# Nanobody substitutions against a GYD domain-containing protein

The starting design is a 121-residue nanobody (VHH) that sits on a largely helical surface of a GYD domain-containing protein from Gammaproteobacteria. Nothing here was measured: all structures and binding outcomes are computational predictions.

Target sequence: MAMMFCVGTYSASAMKGFVANPTQDRKEIVKAMSASTGIELIDFQLTRGIFDFVAVVDGSIDQAMAVKIAVGSTGAFDQFHILEAFDITNAATLAQTTLQNYVPPQGK

Starting nanobody: QVQLQESGGGLVQAGGSLRLSCAASGRLSGFAAVGWYRQAPGKERELVATIYSNGKADYADSVRGRFTIARDNAKNTVYLQMNSLNPEDTAVYYCNAMRLKADFISADDYWGQGTQVTVSS

Computed backbone of the complex, before any changes:
Amino acid sequence: MAMMFCVGTYSASAMKGFVANPTQDRKEIVKAMSASTGIELIDFQLTRGIFDFVAVVDGSIDQAMAVKIAVGSTGAFDQFHILEAFDITNAATLAQTTLQNYVPPQGK
Amino acid sequence: QVQLQESGGGLVQAGGSLRLSCAASGRLSGFAAVGWYRQAPGKERELVATIYSNGKADYADSVRGRFTIARDNAKNTVYLQMNSLNPEDTAVYYCNAMRLKADFISADDYWGQGTQVTVSS
């Protein structure tokens, strides 16, 4: 299980749906969708800026990919990205080992 | 096309209990969420409790620990058991069923006509 951030942008067809029913509770829809997939929804927000939404979820990457595939098949999203939280300490420690073995092309 | 009918409302003394029922004309198992909303005079309609397709329930903070939602798919009925009622729970209670549309970002909502709950001090 891992914490992941799903971000993306809605398509024109999705925006048409928002205009058609502007008072619909989008957070409840996302909660109901997550319940059917088994992934745990921690939070969901519609956002302004480069992304239209952020969903914070906990589950497996396979569960998150299943969601991406399912919602991607609808044409409702122009972009859908899964950002997996990671342990910087472990990555930095491994990078230290990598640098010990790396010799740049113009030097040692 | 799906019709929801609430029952079980009425007048009750503070500290009392009521059980609301919501009977559906179609199969409740086909809905992604079924729940209860309430609207007091001069207030916006607010979510009270929801039960999702995986059987999990969620409650408004104001009713957590006092109210219990349960779904009986065989009877196509959702129940709201309301215990330890206080005058602030006075409202019209509406049943809601939500079916996800194919785009997974929108839904069809079905509403009952509402049932009045009045809690006297």
């Amino acid at each position: 299980m891992a914490m992941m951030f799903c971000v993306g942008t809605y398509s024109a067809s999705a925006m048409k749906g928002f205009v058609a029913n502007p008072t619909q509770d989008r957070k409840e829809i996302v909660k109901a969708m997550s319940a059917s997939t088994g992934i745990e929804l921690i939070d969901f927000q519609l956002t302004r800026g480069i992304f239209d939404f952020v969903a914070v979820v906990d589950g497996s990457i396979d569960q998150a990919m299943a969601v991406k595939i399912a919602v991607g098949s609808t044409g409702a999203f122009d972009q859908f990205h899964i950002l997996e939280a990671f342990d910087i300490t472990n990555a930095a420690t491994l990078a230290q080992t990598t640098l010990q073995n790396y010799v740049p092309p113009q030097g040692k | 096309q799906v019709q929801l009918q609430e029952s079980g409302g009425g007048l009750v003394q503070a500290g009392g209990s009521l059980r609301l029922s919501c009977a559906a004309s179609g199969r409740l198992s086909g809905f992604a969420a079924v729940g209860w909303y309430r609207q007091a005079p001069g207030k916006e309609r607010e979510l009270v409790a929801t039960i999702y397709s995986n059987g999990k329930a969620d409650y408004a903070d104001s009713v957590r620990g006092r109210f219990t939602i349960a779904r009986d798919n065989a009877k196509n009925t959702v129940y709201l058991q309301m215990n330890s009622l206080n005058p602030e729970d006075t409202a019209v209670y509406y049943c809601n069923a939500m079916r996800l549309k194919a785009d997974f970002i929108s839904a069809d909502d079905y509403w009952g006509q509402g049932t009045q709950v009045t809690v006297s001090s």

Residues are numbered sequentially along each chain, without an antibody numbering scheme. In CDR2, Y52 hydrogen-bonds to target E28 and K31, N54 rests on target A35, and D58 forms a salt bridge with target K31. In CDR3, M98 and L100 cover target I29, A32 and M33, while F104 and I105 occupy neighbouring hydrophobic patches. The backbones of I105 and A107 hydrogen-bond to target R26 and Q24, respectively.

Every substitution is in the nanobody. Each design is made from, and compared with, the parent sequence, meaning the best design so far.

Design 1. L100->T, D103->G and S106->Y all alter CDR3. L100 packs against target A32 and M33, whereas D103 only grazes target T74 and A76, and S106 target Q24, R26 and I29. By the model, this design is far less likely to bind. It has no reliable pose; lost hydrophobic contact, a looser backbone or added bulk could each contribute.

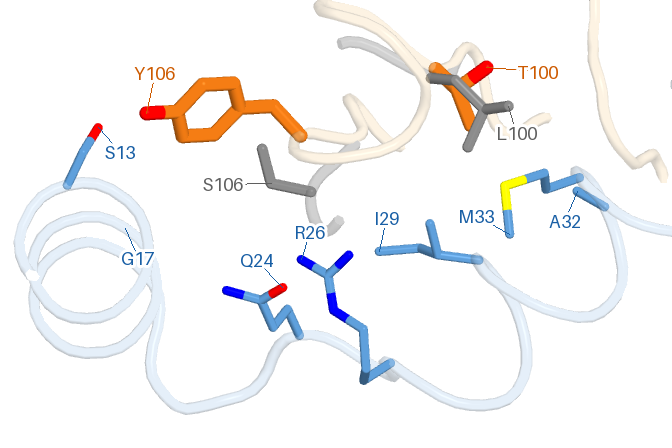
L100->T and S106->Y near target R26, I29, A32 and M33, with old side chains gray, new ones orange and target residues blue. Throughout, dashed lines are the polar contacts of just the one model drawn; the discussion ignores those that don't recur across predictions.

Design 2. D58->H replaces the salt-bridge partner of target K31, and I105->G removes a side chain lying against target Y10, A14, F18, A76 and F77. Binding becomes much less likely in the model, which cannot place the nanobody confidently. Glycine presumably leaves the aromatic patch unfilled, though losing the charge pair may also matter.

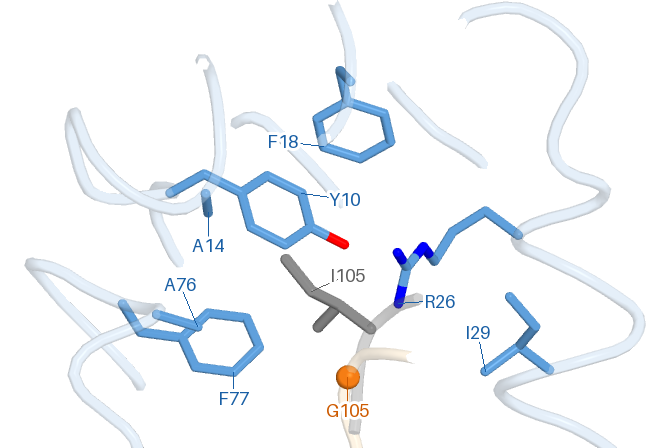
I105->G among target Y10, A14, F18, A76 and F77.

Design 3. Y52->F comes with S53->Y. Y52 hydrogen-bonds to target E28 and K31 and packs along K31, A32 and A35; S53 just brushes target A35 and S36. The model rates the pair far less likely to bind. No dependable pose emerges, and the missing hydroxyl cannot be separated from possible crowding by the new tyrosine.

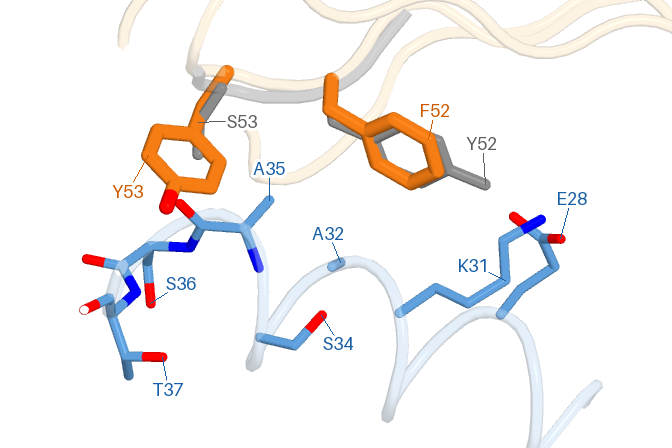
Y52->F and S53->Y, laid onto the parent's pose, beside target E28, K31, A35 and S36.

Design 4. Y52->K and L100->Q replace residues that cover the target helix, Y52 at K31, A32 and A35, and L100 at A32 and M33. The predicted likelihood of binding falls sharply, and the pose is uncertain. Flexible polar side chains probably suit this mostly nonpolar stretch poorly.

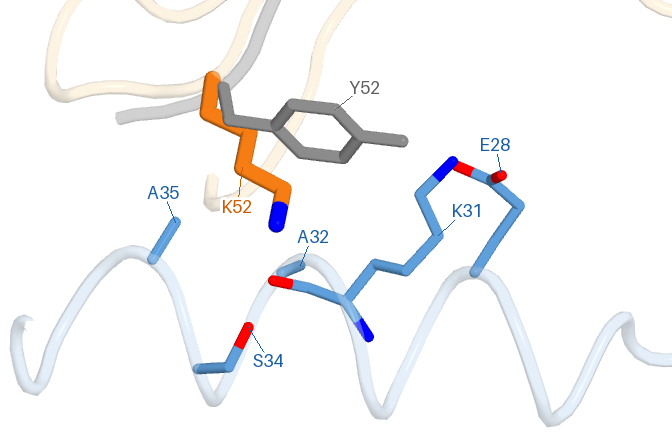
Y52->K, laid onto the parent's pose, near target E28, K31, A32 and A35.

Design 5. T50->R lengthens a CDR2 residue that hardly reaches target E28. This design is more likely to bind, by the model, and becomes the parent sequence. R50 packs against E28 and forms a salt bridge with it, the probable source of the gain. Binder N54 adds a hydrogen bond to the target A35 backbone, although binder D58 now lies near the like-charged E28.

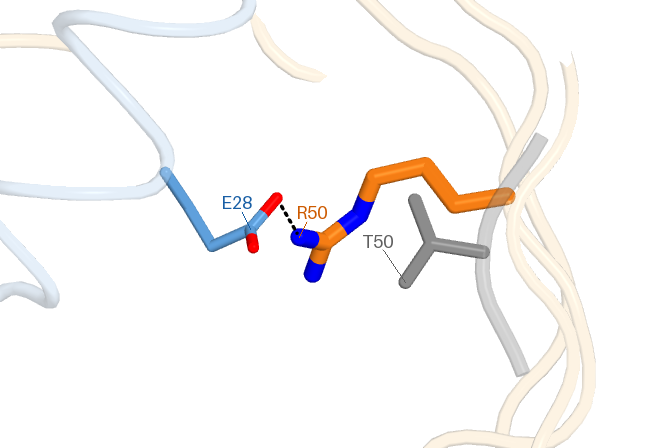
T50->R beside target E28.

Design 6. I105->V shortens the side chain touching target Y10, A14, F18, A76 and F77. The model finds it about as likely to bind, so the parent sequence stands. Valine loses A14 and F18 but keeps the rest, along with the backbone hydrogen bond to target R26. A smaller branched hydrophobe appears sufficient.

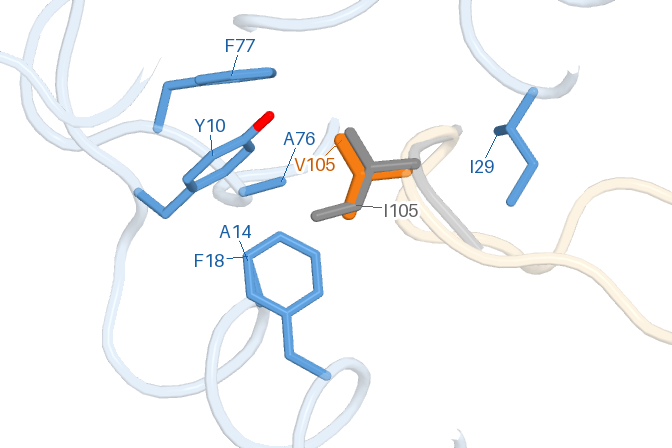
I105->V among target Y10, A14, F18, A76 and F77.

Design 7. Y52->R is paired with D103->N. In this parent, Y52 hydrogen-bonds to target E28 and packs on K31 and A32, while the D103 backbone bonds to target T74. The result is much less likely to bind in the model and lacks a trustworthy pose. Asparagine could keep a backbone bond, so suspicion falls on arginine, which removes the ring and puts positive charge near target K31.

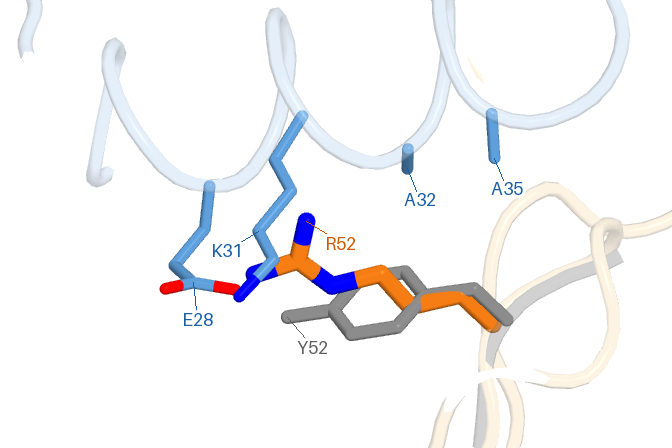
Y52->R, laid onto the parent's pose, near target E28, K31 and A32.

Design 8. S106->N and D109->F change lightly engaged residues: S106 skims target Q24, R26 and I29, and D109 now only skims Q24. Together they make binding more likely, by the model, and both are carried forward. N106 rests on target G17 and hydrogen-bonds to R26, while F109 packs against target Q24 and I29. Either addition could offset the accompanying loss of binder Y52's hydrogen bond to target E28.

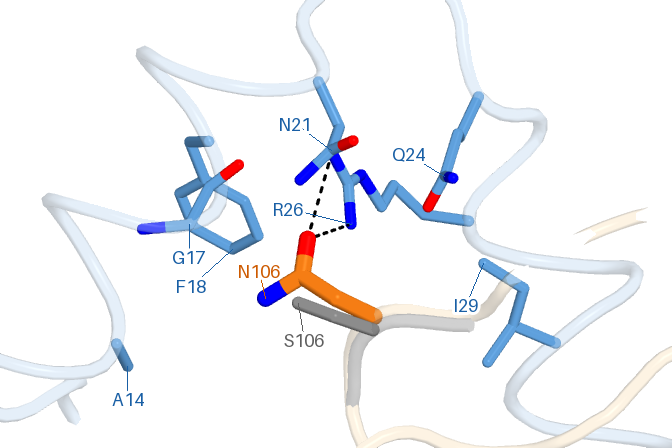
S106->N near target G17, Q24 and R26.

Design 9. L100->W, F104->Y and N106->W enlarge residues that touch, respectively, target M33; M33, A70, V71 and T74; and G17 and R26. The model judges this design far less likely to bind. Both tryptophans spread over more of the target, but Y104 barely makes contact, the position 106 hydrogen bond disappears, and binder I105 loses target Y10 and A14. The bulk may be levering CDR3 out of place.

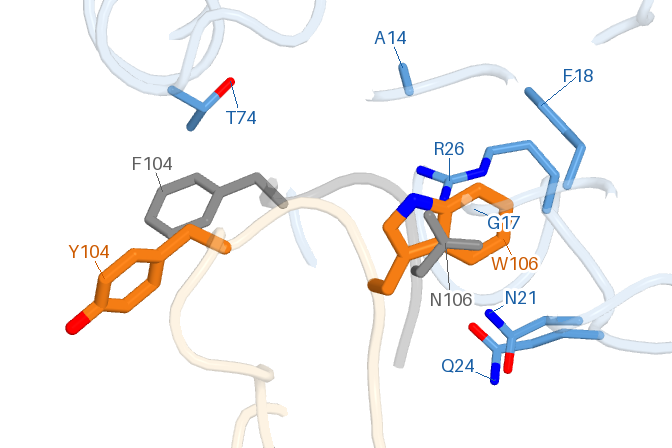
N106->W and F104->Y with target G17, F18, R26 and T74.

Design 10. A33->V in CDR1 joins Y52->F and F109->Y. Binder A33 grazes target A32, Y52 lies on target K31, A32 and A35, and F109 on target Q24 and I29. Modelled binding is much less likely. V33 gains packing on target A32, but F52 loses A35 and Y109 scarcely touches I29. Binder D103 and N106 also lose their hydrogen bonds to target T74 and R26, suggesting a wider shift.

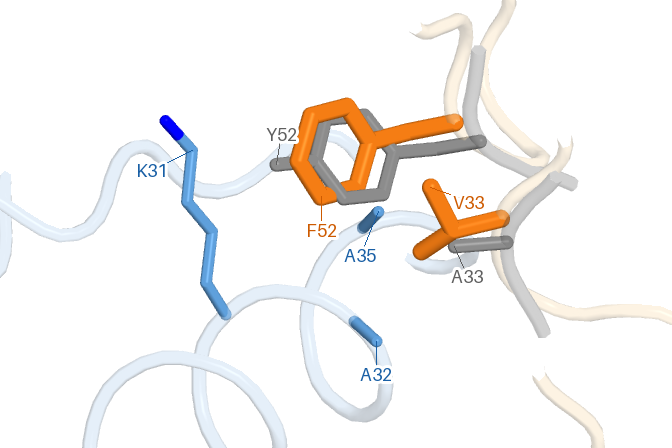
Y52->F and A33->V beside target K31, A32 and A35.

Design 11. I105->V is combined with F109->I. I105 fills the patch around target Y10, F18 and F77, and F109 covers target Q24 and I29. By the model, the pair is more likely to bind, giving a new parent sequence. V105 keeps those aromatic partners, while I109 only brushes Q24. Neither side chain adds packing, so the gain may be indirect: binder Y52 regains its hydrogen bond to target E28, and N106 adds one to the target A14 backbone.

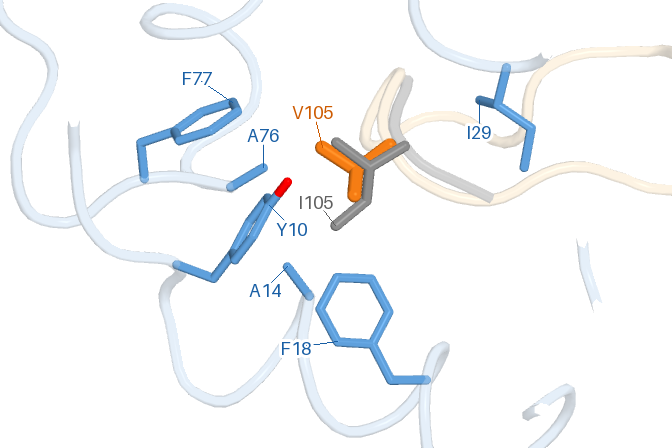
I105->V among target Y10, F18 and F77.

Design 12. R50->E reverses the charge paired with target E28, and N106->P replaces a residue hydrogen-bonded to target A14 and R26. The chance of binding drops steeply in the model, with no convincing pose. Glutamate would be expected to repel E28, while proline cannot make those hydrogen bonds and may distort the loop.

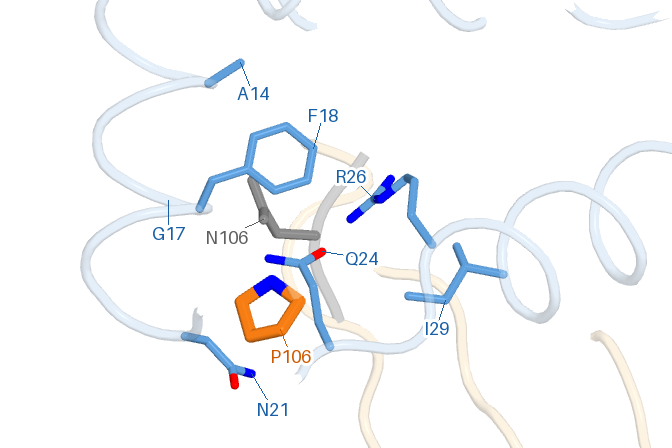
N106->P near target A14, G17 and R26.

Design 13. G30->D, F104->L and I109->F are made together. G30 in CDR1 has no steady target contact, F104 lies against target M33, A70 and T74, and I109 grazes target Q24. The model considers the combination more likely to bind, and all three enter the parent sequence. L104 trades M33 for target V71, and F109 again covers target Q24 and I29, both plausible improvements in fit. D30 makes no steady contact, so its contribution is unknown.

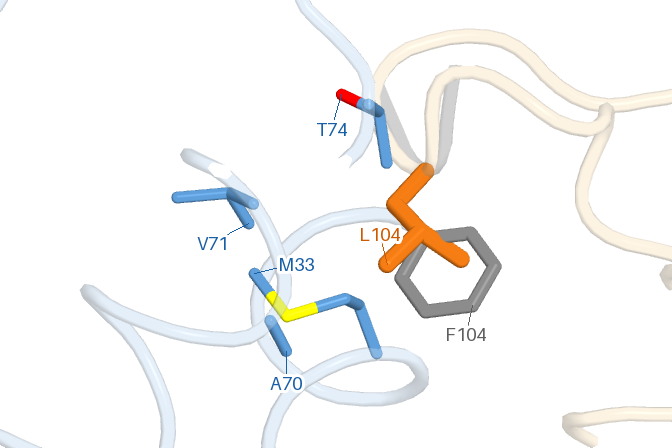
F104->L among target M33, A70, V71 and T74.

Design 14. The substitutions are S53->T, N106->T and F109->D. S53 skims target A32, A35 and S36; N106 bonds to target A14 and R26; F109 packs on target Q24 and I29. This design is less likely to bind, by the model. T53 remains peripheral, T106 touches target G17 and F18 without the hydrogen bonds, and D109 hardly reaches Q24. Those losses at 106 and 109 are the likeliest causes.

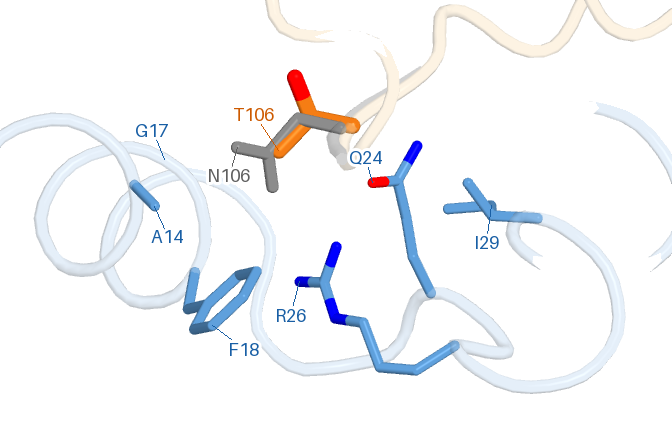
N106->T near target A14, G17, F18 and R26.

Design 15. Y52->A and D58->T shrink CDR2 side chains. Y52 bonds to target E28 and covers K31, A32 and A35, while D58 pairs with K31 but sits close to E28. The model makes binding far less likely. A52 only grazes A35, and T58 only grazes K31. Any relief of repulsion from E28 is apparently outweighed by losing the ring and the salt bridge.

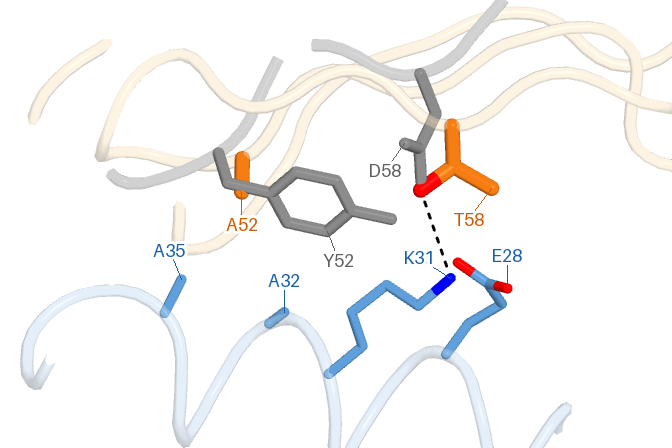
Y52->A and D58->T beside target E28, K31, A32 and A35.

Design 16. N106->D turns an amide into a carboxylate at a position that touches target G17 and hydrogen-bonds to R26 and the A14 backbone. The variant is less likely to bind in the model. D106 forms a salt bridge with R26 but loses both A14 and G17. Asparagine probably suits the site because it can donate a hydrogen bond as well as accept one, which aspartate cannot.

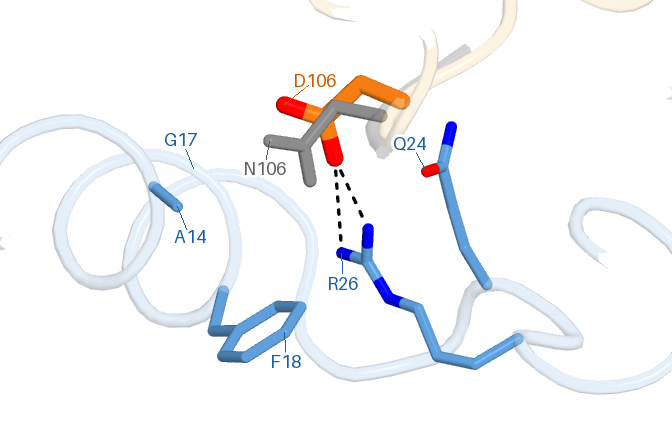
N106->D near target A14, G17 and R26.

Design 17. R50->T, N106->T and F109->Y replace the residues engaging, respectively, target E28; A14, G17 and R26; and Q24 and I29. By the model, binding is less likely than for the parent sequence. T50 barely reaches E28, T106 packs on target G17 and F18 without hydrogen bonding, and Y109 keeps only Q24. Design 5 suggests that losing arginine accounts for at least part of the decline.

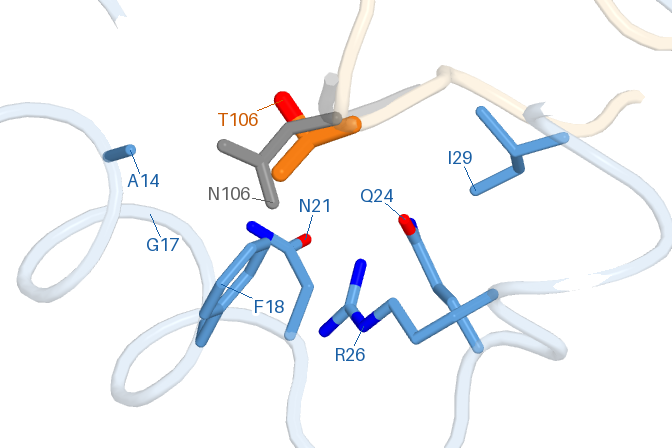
N106->T beside target A14, G17, F18 and R26.

Design 18. Y52->F removes the hydroxyl bonded to target E28, and N106->K replaces the amide between target A14 and R26. The model finds this design much less likely to bind and settles on no clear pose. Lysine could be repelled by R26, but the lost hydroxyl may share responsibility.

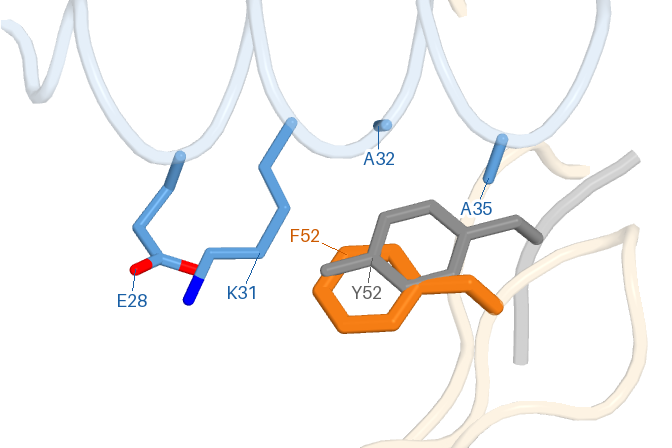
Y52->F, laid onto the parent's pose, near target E28, K31, A32 and A35.

Design 19. L104->F restores the original ring where leucine packs against target A70, V71 and T74. It is less likely to bind, by the model. F104 reaches target M33 and keeps T74 but loses A70 and V71. This isolated reversal supports a role for leucine in design 13, probably through a closer fit to that helix.

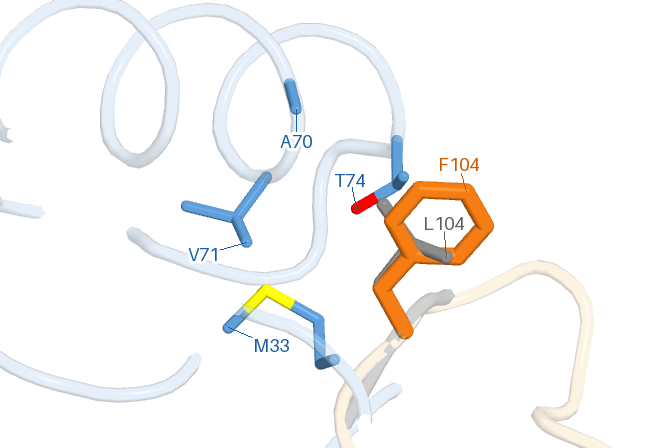
L104->F among target M33, A70, V71 and T74.

The best overall is design 13, carrying G30->D, T50->R, F104->L, I105->V, S106->N and D109->F. By the model, it is far more likely to bind than the starting design, and its interface is predicted with confidence.

Final nanobody: QVQLQESGGGLVQAGGSLRLSCAASGRLSDFAAVGWYRQAPGKERELVARIYSNGKADYADSVRGRFTIARDNAKNTVYLQMNSLNPEDTAVYYCNAMRLKADLVNADFYWGQGTQVTVSS

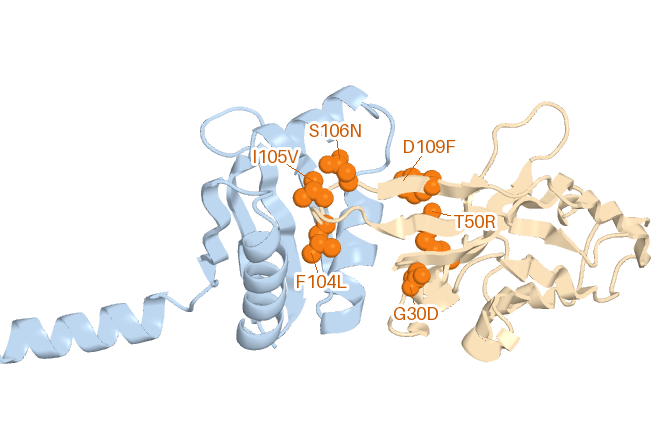
The final complex, with the target pale blue, the nanobody pale orange and side chains that differ from the start as orange spheres.

In CDR2, the predictions favor arginine at 50 to pair with target E28, tyrosine at 52 along target K31, A32 and A35, and aspartate at 58 opposite K31. Every design replacing Y52 or D58 fares much worse, though each also carries other substitutions.

In CDR3, they favor moderately sized hydrophobic side chains: leucine at 104 against target A70, V71 and T74, and valine or isoleucine at 105 against target Y10, F18 and F77. Asparagine at 106 links target R26 and the A14 backbone. With less direct evidence, they support keeping M98 and L100 over target I29, A32 and M33, and phenylalanine at 109 over target Q24 and I29. The backbone hydrogen bonds from binder 103, 105 and 107 to target T74, R26 and Q24 also look worth preserving.

The predictions discourage a short or acidic residue at 50, a charge at 106, glycine at 105, and several bulky aromatics added to CDR3 at once. An extra salt bridge or broader packing is not expected to help if it costs these well-placed contacts.